# A minibinder for the strand edge of ComK

The binder covers an exposed strand edge on Staphylococcus competence protein ComK, along with neighbouring loops, strands and a short N-terminal helix.

Target sequence: MKVFLESRHLSLTLQTKQAKHLLKIRKLVPIFINSDITLFPIKPQRSPIQYYINAIPITGLKSKGTQTIIYFENATYITVNAPYLFIHKKWQESLTLSHHST

Starting binder: MSILIAIIIRPFDEDDDDEDDEEEIEEFLENILGTDKPVEIIVIVLGKDPDLAEKLKKKFQKVFEKYKKKTGKKKKKIRVVFITEVDE

Backbone model:
Amino acid sequence: MKVFLESRHLSLTLQTKQAKHLLKIRKLVPIFINSDITLFPIKPQRSPIQYYINAIPITGLKSKGTQTIIYFENATYITVNAPYLFIHKKWQESLTLSHHST
Amino acid sequence: MSILIAIIIRPFDEDDDDEDDEEEIEEFLENILGTDKPVEIIVIVLGKDPDLAEKLKKKFQKVFEKYKKKTGKKKKKIRVVFITEVDE
């Protein structure tokens, strides 16, 4: 993630610090990249595998028991192993961060 | 129009058999089979040194190749790019 952001002239440390301050959160911090891309994590902070989803093309969410269905603007969806309220919160945090950063 | 997903892989112990991590990624990939639209996946593999990062990359590339064979030759459906980083 650090090198990926540096290739785009971004600092992971700076992006994280600014997002923490804006969103008033300490962990699982969304990453602003540009007006088309804001990435949010879906796994616990110390997971050996983390998944970041681009929030910007999301058009809706649906609860599926302990999972969440994420709908995108290209008439498609993915299903993630995370609770609906958690994904909804991360999606809204990402939209707030994107709006503030553009 | 593509869905963008970044996957960060940082195994805690290089000597451990990380079959559970491979199975988790396989399950995640199965969950995105419900789409007929392009998905772009950036896989960032963190190693404590460049040689370990490259070894881990090759290992997880095999997981994605197995998945692609399972779903047929629909290369436009999932595009995967692997990046290695040194975890400092």

All structures and outcomes here are computed predictions, and real binding may differ. Each round changes the parent sequence, the best binder so far, and only improvements carry forward. Residues belong to the binder unless marked as the target's.

## The paired strand and its flanks

Problem: Ala6 pairs backbones with target Tyr52, Ile25 touches target Ile49, and Lys37 meets target Asn74 and Thr76. Does combining p.Ala6Leu, p.Ile25Val and p.Lys37Ala sacrifice predicted binding strength?

Solution: No, predicted strength improves, and all three carry forward. Leu6 adds contacts with target Met1, Leu39 and Tyr52, plausibly filling a hydrophobic hollow, though its contribution is not isolated. Val25 keeps its contact, while Ala37 retains only target Thr76.

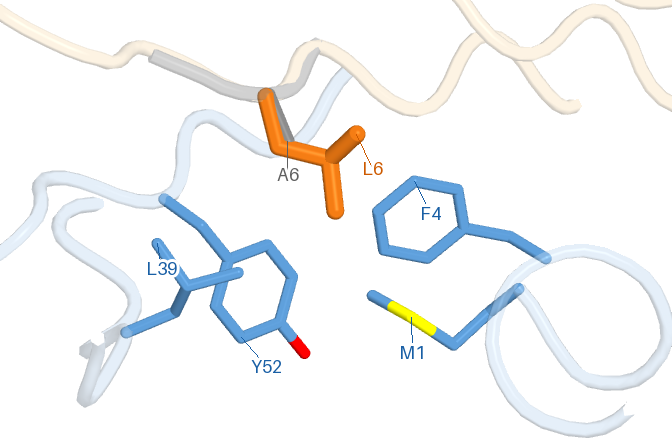
p.Ala6Leu, with the old side chain gray, the new one orange, and target Met1, Phe4, Leu39 and Tyr52 blue. Throughout, dashed lines are the polar contacts of just the one model drawn; only those that persist from model to model count as bonds in the text.

Problem: Ile5 touches target Ile53, Pro38 has no steady partner, and Glu85 hydrogen-bonds to the target's N-terminal backbone. True or false: p.Ile5Val, p.Pro38Phe and p.Glu85Val together would favor predicted binding.

Solution: False; they would strongly disfavor predicted binding. Val5 keeps its contact and Phe38 finds none. Val85 touches target Val3 but loses the hydrogen bonds, a likely cost because carboxylates suit the start of a helix.

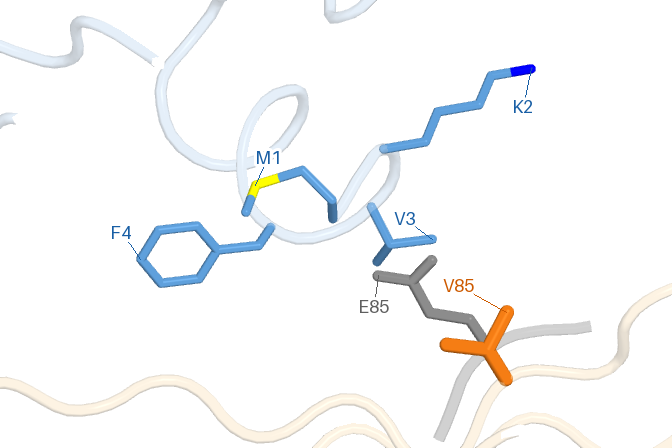
p.Glu85Val beside target Met1, Lys2, Val3 and Phe4.

Problem: Leu4 rests against target Ile37 and pairs with target Asn54. Is the p.Leu4Tyr variant a poorer predicted binder than the parent sequence?

Solution: Yes, a poorer predicted binder. Tyr4 keeps the pairing but leaves target Ile37, suggesting that its ring fits less well.

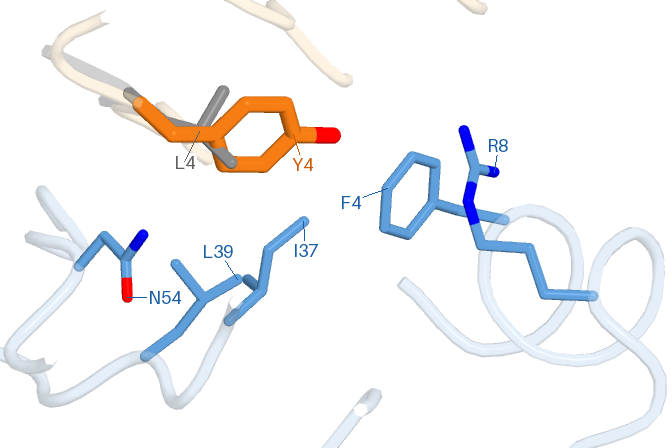
p.Leu4Tyr near target Ile37, Leu39 and Asn54.

Problem: Glu24 forms a salt bridge with target Lys43 and a hydrogen bond with target Tyr51. Assess whether p.Glu24Asp damages predicted binding.

Solution: It doesn't; modelled binding is stable. The shorter carboxylate keeps both interactions, which probably suffices. The parent sequence retains Glu24.

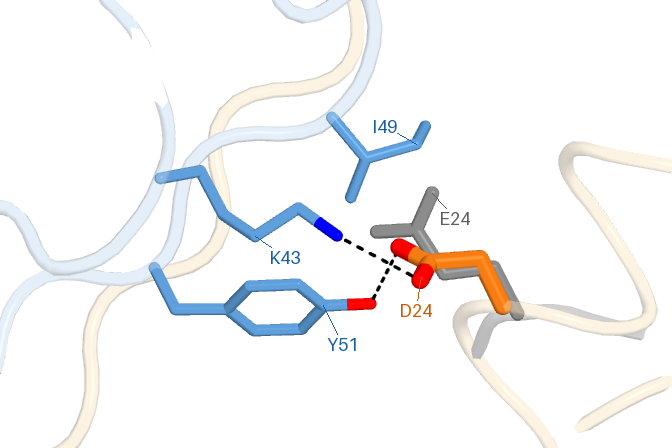
p.Glu24Asp beside target Lys43, Ile49 and Tyr51.

Problem: Ile8 touches target Met1 and Tyr52, Asp21 meets target Ile49, and Thr35 hydrogen-bonds to target Thr76. Does combining p.Ile8Thr, p.Asp21Tyr and p.Thr35Ser sacrifice predicted strength?

Solution: No, predicted strength improves, and all three are kept. Thr8 retains only its backbone pairing with target Gln50. Tyr21 covers target Pro48 and Ile49, and Ser35 bonds to the backbone of target Tyr77; either could explain the gain.

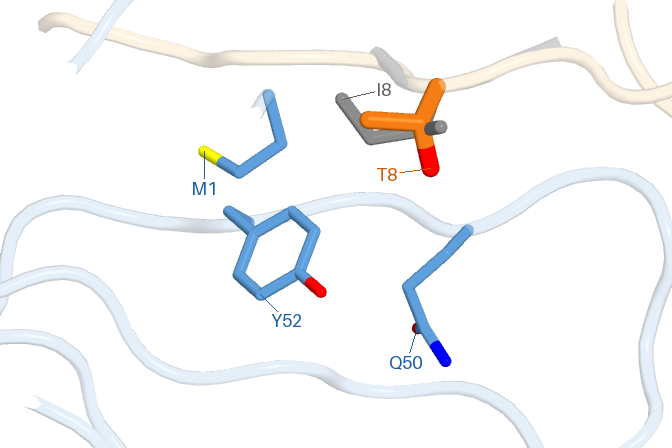
p.Ile8Thr beside target Met1, Gln50 and Tyr52.

Problem: Met1's backbone bonds to target Asn74, Leu6 touches target Met1, Phe4, Leu39 and Tyr52, and Phe28 meets target Tyr51. True or false: p.Met1Thr, p.Leu6Tyr and p.Phe28Tyr together would favor predicted binding.

Solution: False; predicted binding falls sharply. Thr1 loses the bond, while both tyrosines keep the old partners and Tyr28 adds target Ile42. Phe12 and Val25 leave target Ile49, so the added bulk may shift the binder.

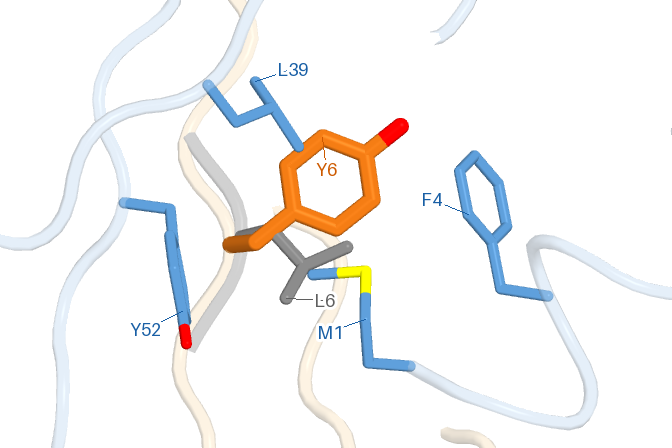
p.Leu6Tyr among target Met1, Phe4, Leu39 and Tyr52.

Problem: Leu6 occupies that same hollow, Pro38 grazes target Asn74 and Thr76, and Ile44 touches target Phe4. Is the variant with p.Leu6Thr, p.Pro38Ser and p.Ile44Phe a poorer predicted binder?

Solution: Yes, it is predicted to be poorer. Ser38 has no steady partner and Phe44 adds target Met1. Thr6's side chain reaches only target Met1, probably underfilling the hollow.

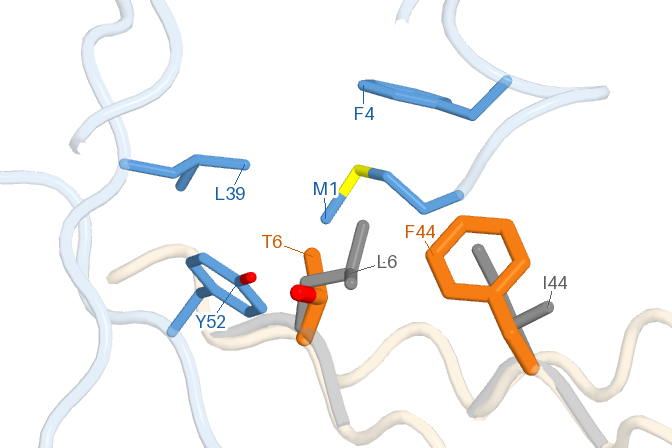
p.Leu6Thr and p.Ile44Phe with target Met1, Phe4, Leu39 and Tyr52.

## The helices and surrounding strands

Problem: Tyr21 covers target Pro48 and Ile49, Ser35 bonds to target Tyr77, and Ile42 touches target Phe4. Assess whether p.Tyr21Phe, p.Ser35Phe and p.Ile42Tyr together damage predicted binding.

Solution: They do; predicted binding suffers greatly. Tyr42 keeps its partner, but Phe21 loses target Pro48 and Phe35 lacks serine's hydrogen bond. Either lost hydroxyl may matter.

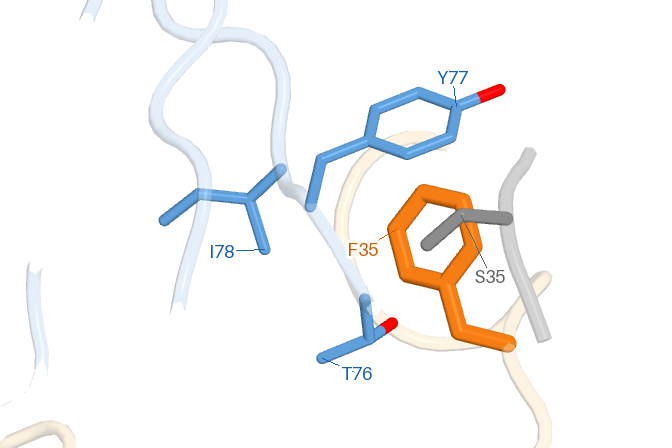
p.Ser35Phe beside target Thr76, Tyr77 and Ile78.

Problem: Glu65, on the second helix, makes no steady target contact. Does p.Glu65Lys sacrifice predicted strength?

Solution: No, predicted strength is preserved. Lys65 also lacks a partner, presumably making the charge reversal harmless.

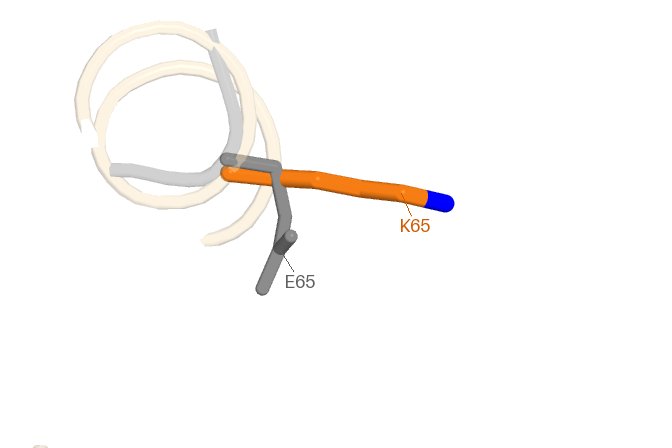
p.Glu65Lys, with no target residue close enough to draw.

Problem: Glu24 engages target Lys43 and Tyr51, Gly34 grazes target Tyr77, and Ile44 touches target Phe4. True or false: p.Glu24Thr, p.Gly34Phe and p.Ile44His together would favor predicted binding.

Solution: False; they would heavily disfavor modelled binding. His44 gains a bond to the backbone of target Met1, and Phe34 finds no steady partner. Thr24 loses both salt bridge and hydrogen bond, a plausible contributor.

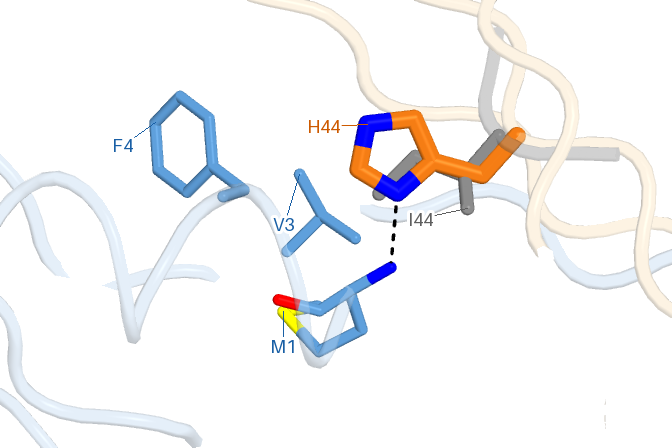
p.Ile44His beside target Met1, Val3 and Phe4.

Problem: Leu4 touches target Ile37, Phe12 covers target Pro48 and Ile49, and Glu24 engages target Lys43 and Tyr51. Is the variant with p.Leu4His, p.Phe12Tyr and p.Glu24Met a poorer predicted binder?

Solution: Yes, a poorer predicted binder. His4 moves to target Phe72 and Thr76, Tyr12 trades target Ile49 for a bond to the backbone of target Arg46, and Met24 touches only target Ile49. These contacts apparently cannot replace those lost.

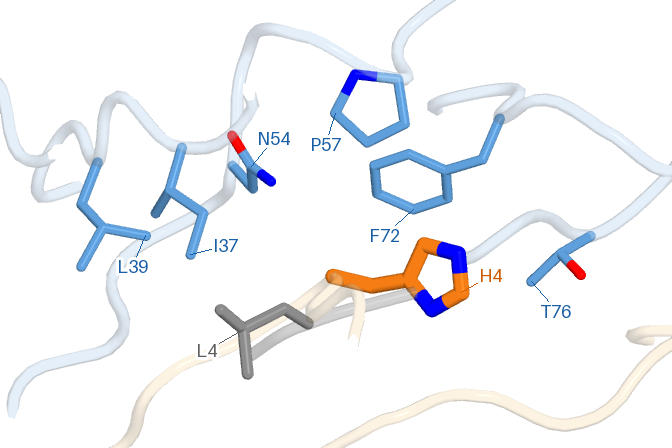
p.Leu4His with target Ile37, Asn54, Phe72 and Thr76.

Problem: Tyr21 and Phe60 both touch target Ile49, and Ile44 meets target Phe4. Assess whether p.Tyr21Arg, p.Ile44Val and p.Phe60Ile together damage predicted binding.

Solution: They do; computed binding suffers. Arg21 keeps tyrosine's partners and Val44 switches to target Met1. Ile60, Phe12 and Val25 all lose target Ile49, suggesting that burying it matters.

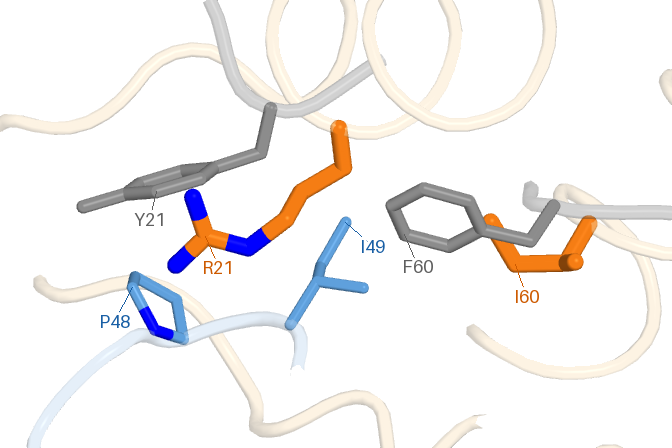
p.Tyr21Arg and p.Phe60Ile beside target Pro48 and Ile49.

## The rim of the interface

Problem: Glu27, on the first helix, hydrogen-bonds to target Asn81. Does p.Glu27Asp sacrifice predicted strength?

Solution: No, expected strength is preserved. Asp27 hardly reaches target Asn81, so that bond seems dispensable.

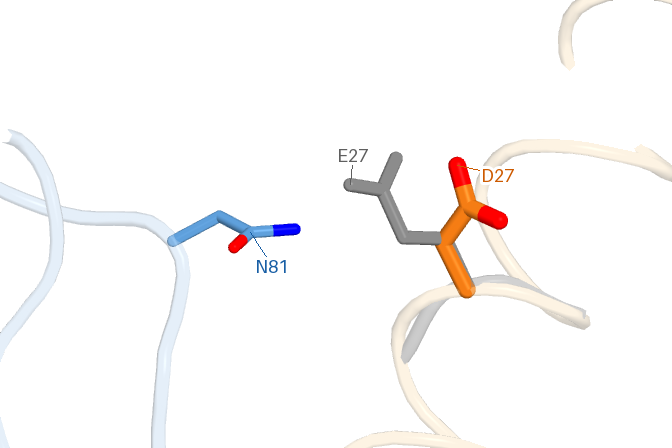
p.Glu27Asp beside target Asn81.

Problem: Met1 bonds to target Asn74, Leu46 grazes target Met1, and Glu85 bonds to the target's N-terminal backbone. True or false: p.Met1Tyr, p.Leu46Tyr and p.Glu85Arg together would favor predicted binding.

Solution: False; predicted binding would be essentially unaffected. Arg85 keeps only a contact with target Val3. Bonds from Tyr1 and Tyr46 to the backbones of target Asn74 and Met1, respectively, may compensate.

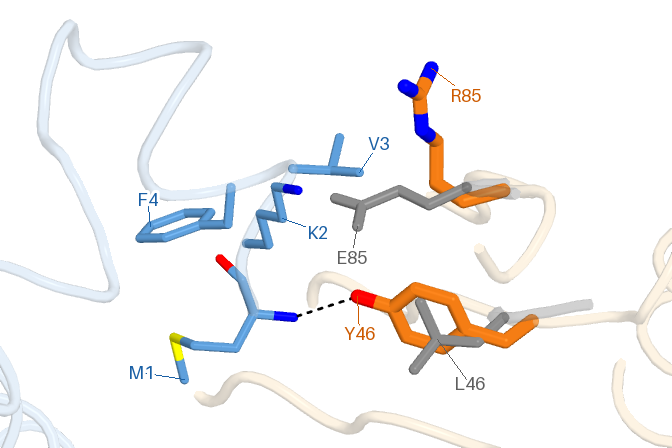
p.Glu85Arg and p.Leu46Tyr with target Met1, Lys2, Val3 and Phe4.

Problem: Thr8 pairs with target Gln50, Pro38 grazes target Asn74 and Thr76, and Pro50 lacks a steady partner. Is the variant with p.Thr8Ile, p.Pro38Leu and p.Pro50Glu a poorer predicted binder?

Solution: No, it is predicted to be about equivalent. Leu38 and Glu50 make no lasting contact. Ile8 regains target Met1 and Tyr52 while Leu6 loses target Phe4, perhaps an even trade.

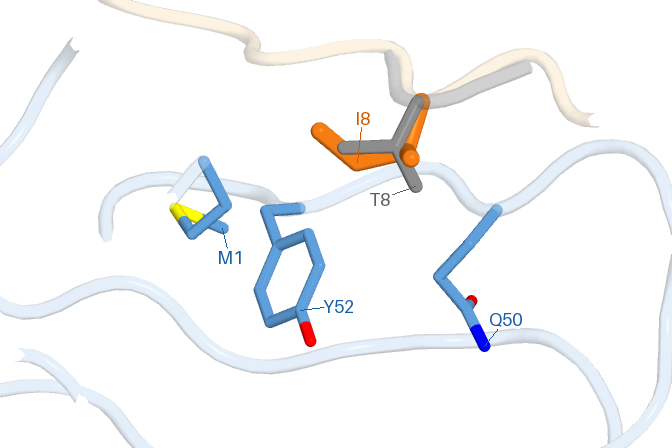
p.Thr8Ile beside target Met1, Gln50 and Tyr52.

## The helical face of the sheet

Problem: Glu24 engages target Lys43 and Tyr51. Assess whether p.Glu24Met alone damages predicted binding.

Solution: It does; predicted binding suffers. Met24 touches target Ile49 but makes neither polar interaction. Since aspartate is tolerated, the carboxylate appears to be what counts.

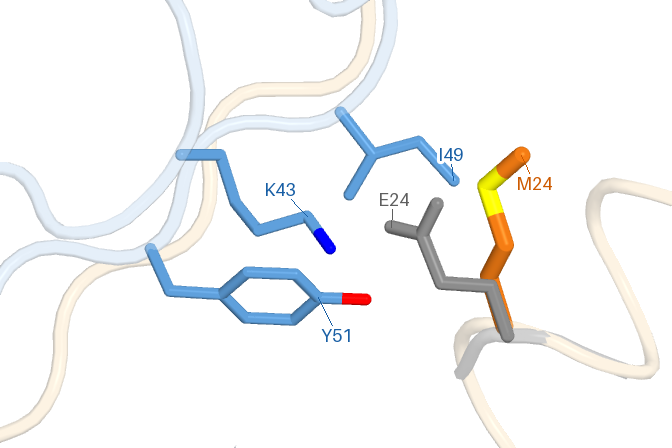
p.Glu24Met beside target Lys43, Ile49 and Tyr51.

Problem: Thr71, on the second helix, has no steady target contact. Does p.Thr71Phe sacrifice predicted strength?

Solution: No, predicted strength improves, and Phe71 is kept. It also lacks a partner, so direct contacts do not explain the gain. Ile3 now reaches target Pro57 and Ser35 bonds to target Thr79 instead of Tyr77, hinting at an indirect rearrangement.

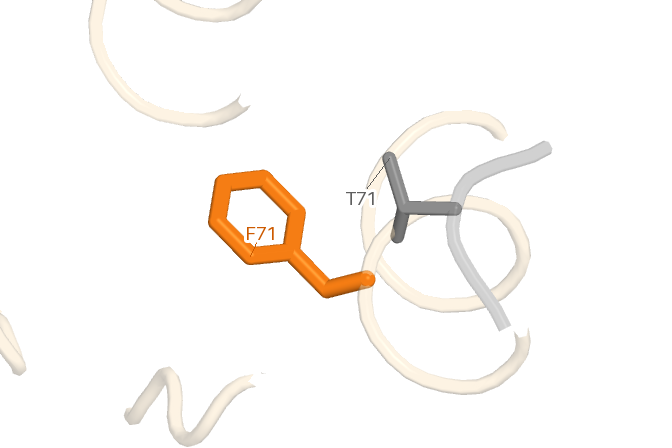
p.Thr71Phe, with no target residue close enough to draw.

Problem: Ile9, ending the paired strand, touches target Ile49. True or false: p.Ile9Ala would favor predicted binding.

Solution: False; it would disfavor predicted binding. Ala9 only brushes target Pro48 and Ile49, probably leaving a gap in the hydrophobic cover.

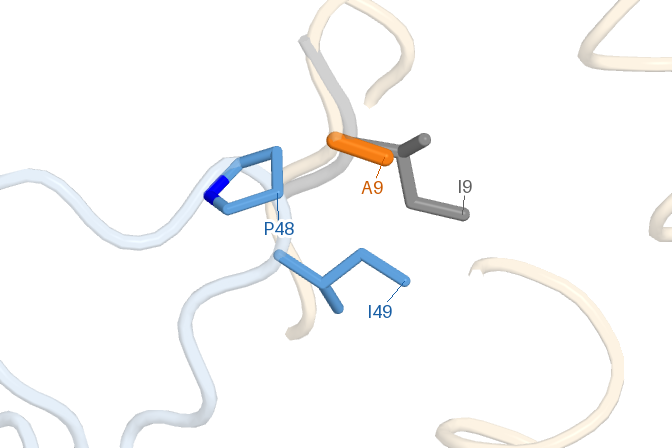
p.Ile9Ala beside target Pro48 and Ile49.

## The whole interface

Best design: MSILILITIRPFDEDDDDEDYEEEVEEFLENILGSDAPVEIIVIVLGKDPDLAEKLKKKFQKVFEKYKKKFGKKKKKIRVVFITEVDE

It carries p.Ala6Leu, p.Ile8Thr, p.Asp21Tyr, p.Ile25Val, p.Thr35Ser, p.Lys37Ala and p.Thr71Phe. Its interface is confidently modelled, and its predicted binding is far better than the starting binder's.

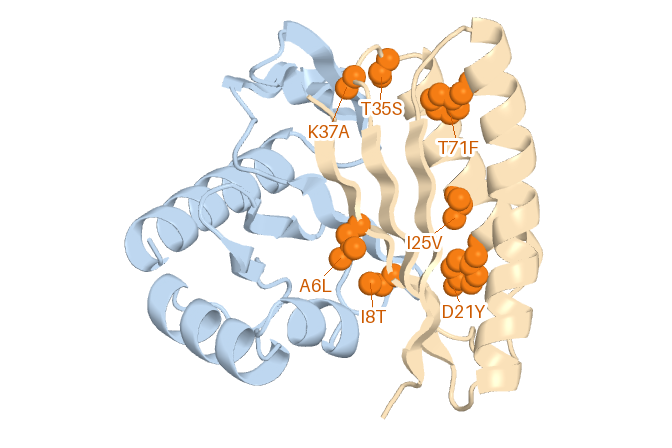
The final complex, with the target pale blue, the binder pale orange and changed side chains as orange spheres.

The predictions favor a strand paired along target Pro48 to Asn54, with leucine at position 4 against target Ile37 and at position 6 in the hollow by target Leu39 and Tyr52. They favor hydrophobic cover of target Ile49 by Ile9, Phe12, Tyr21, Val25 and Phe60, and an acid at position 24 for target Lys43 and Tyr51. Phe71 helps, apparently indirectly. Support for a small hydroxyl side chain at position 35 and for hydrogen bonds to the target's N-terminus, as from Glu85, comes only from combined changes.

The predictions disfavor tyrosine at position 4, alanine at 9 and loss of the acid at 24. Less certainly, they also disfavor tyrosine or threonine at 6 and phenylalanine at 35.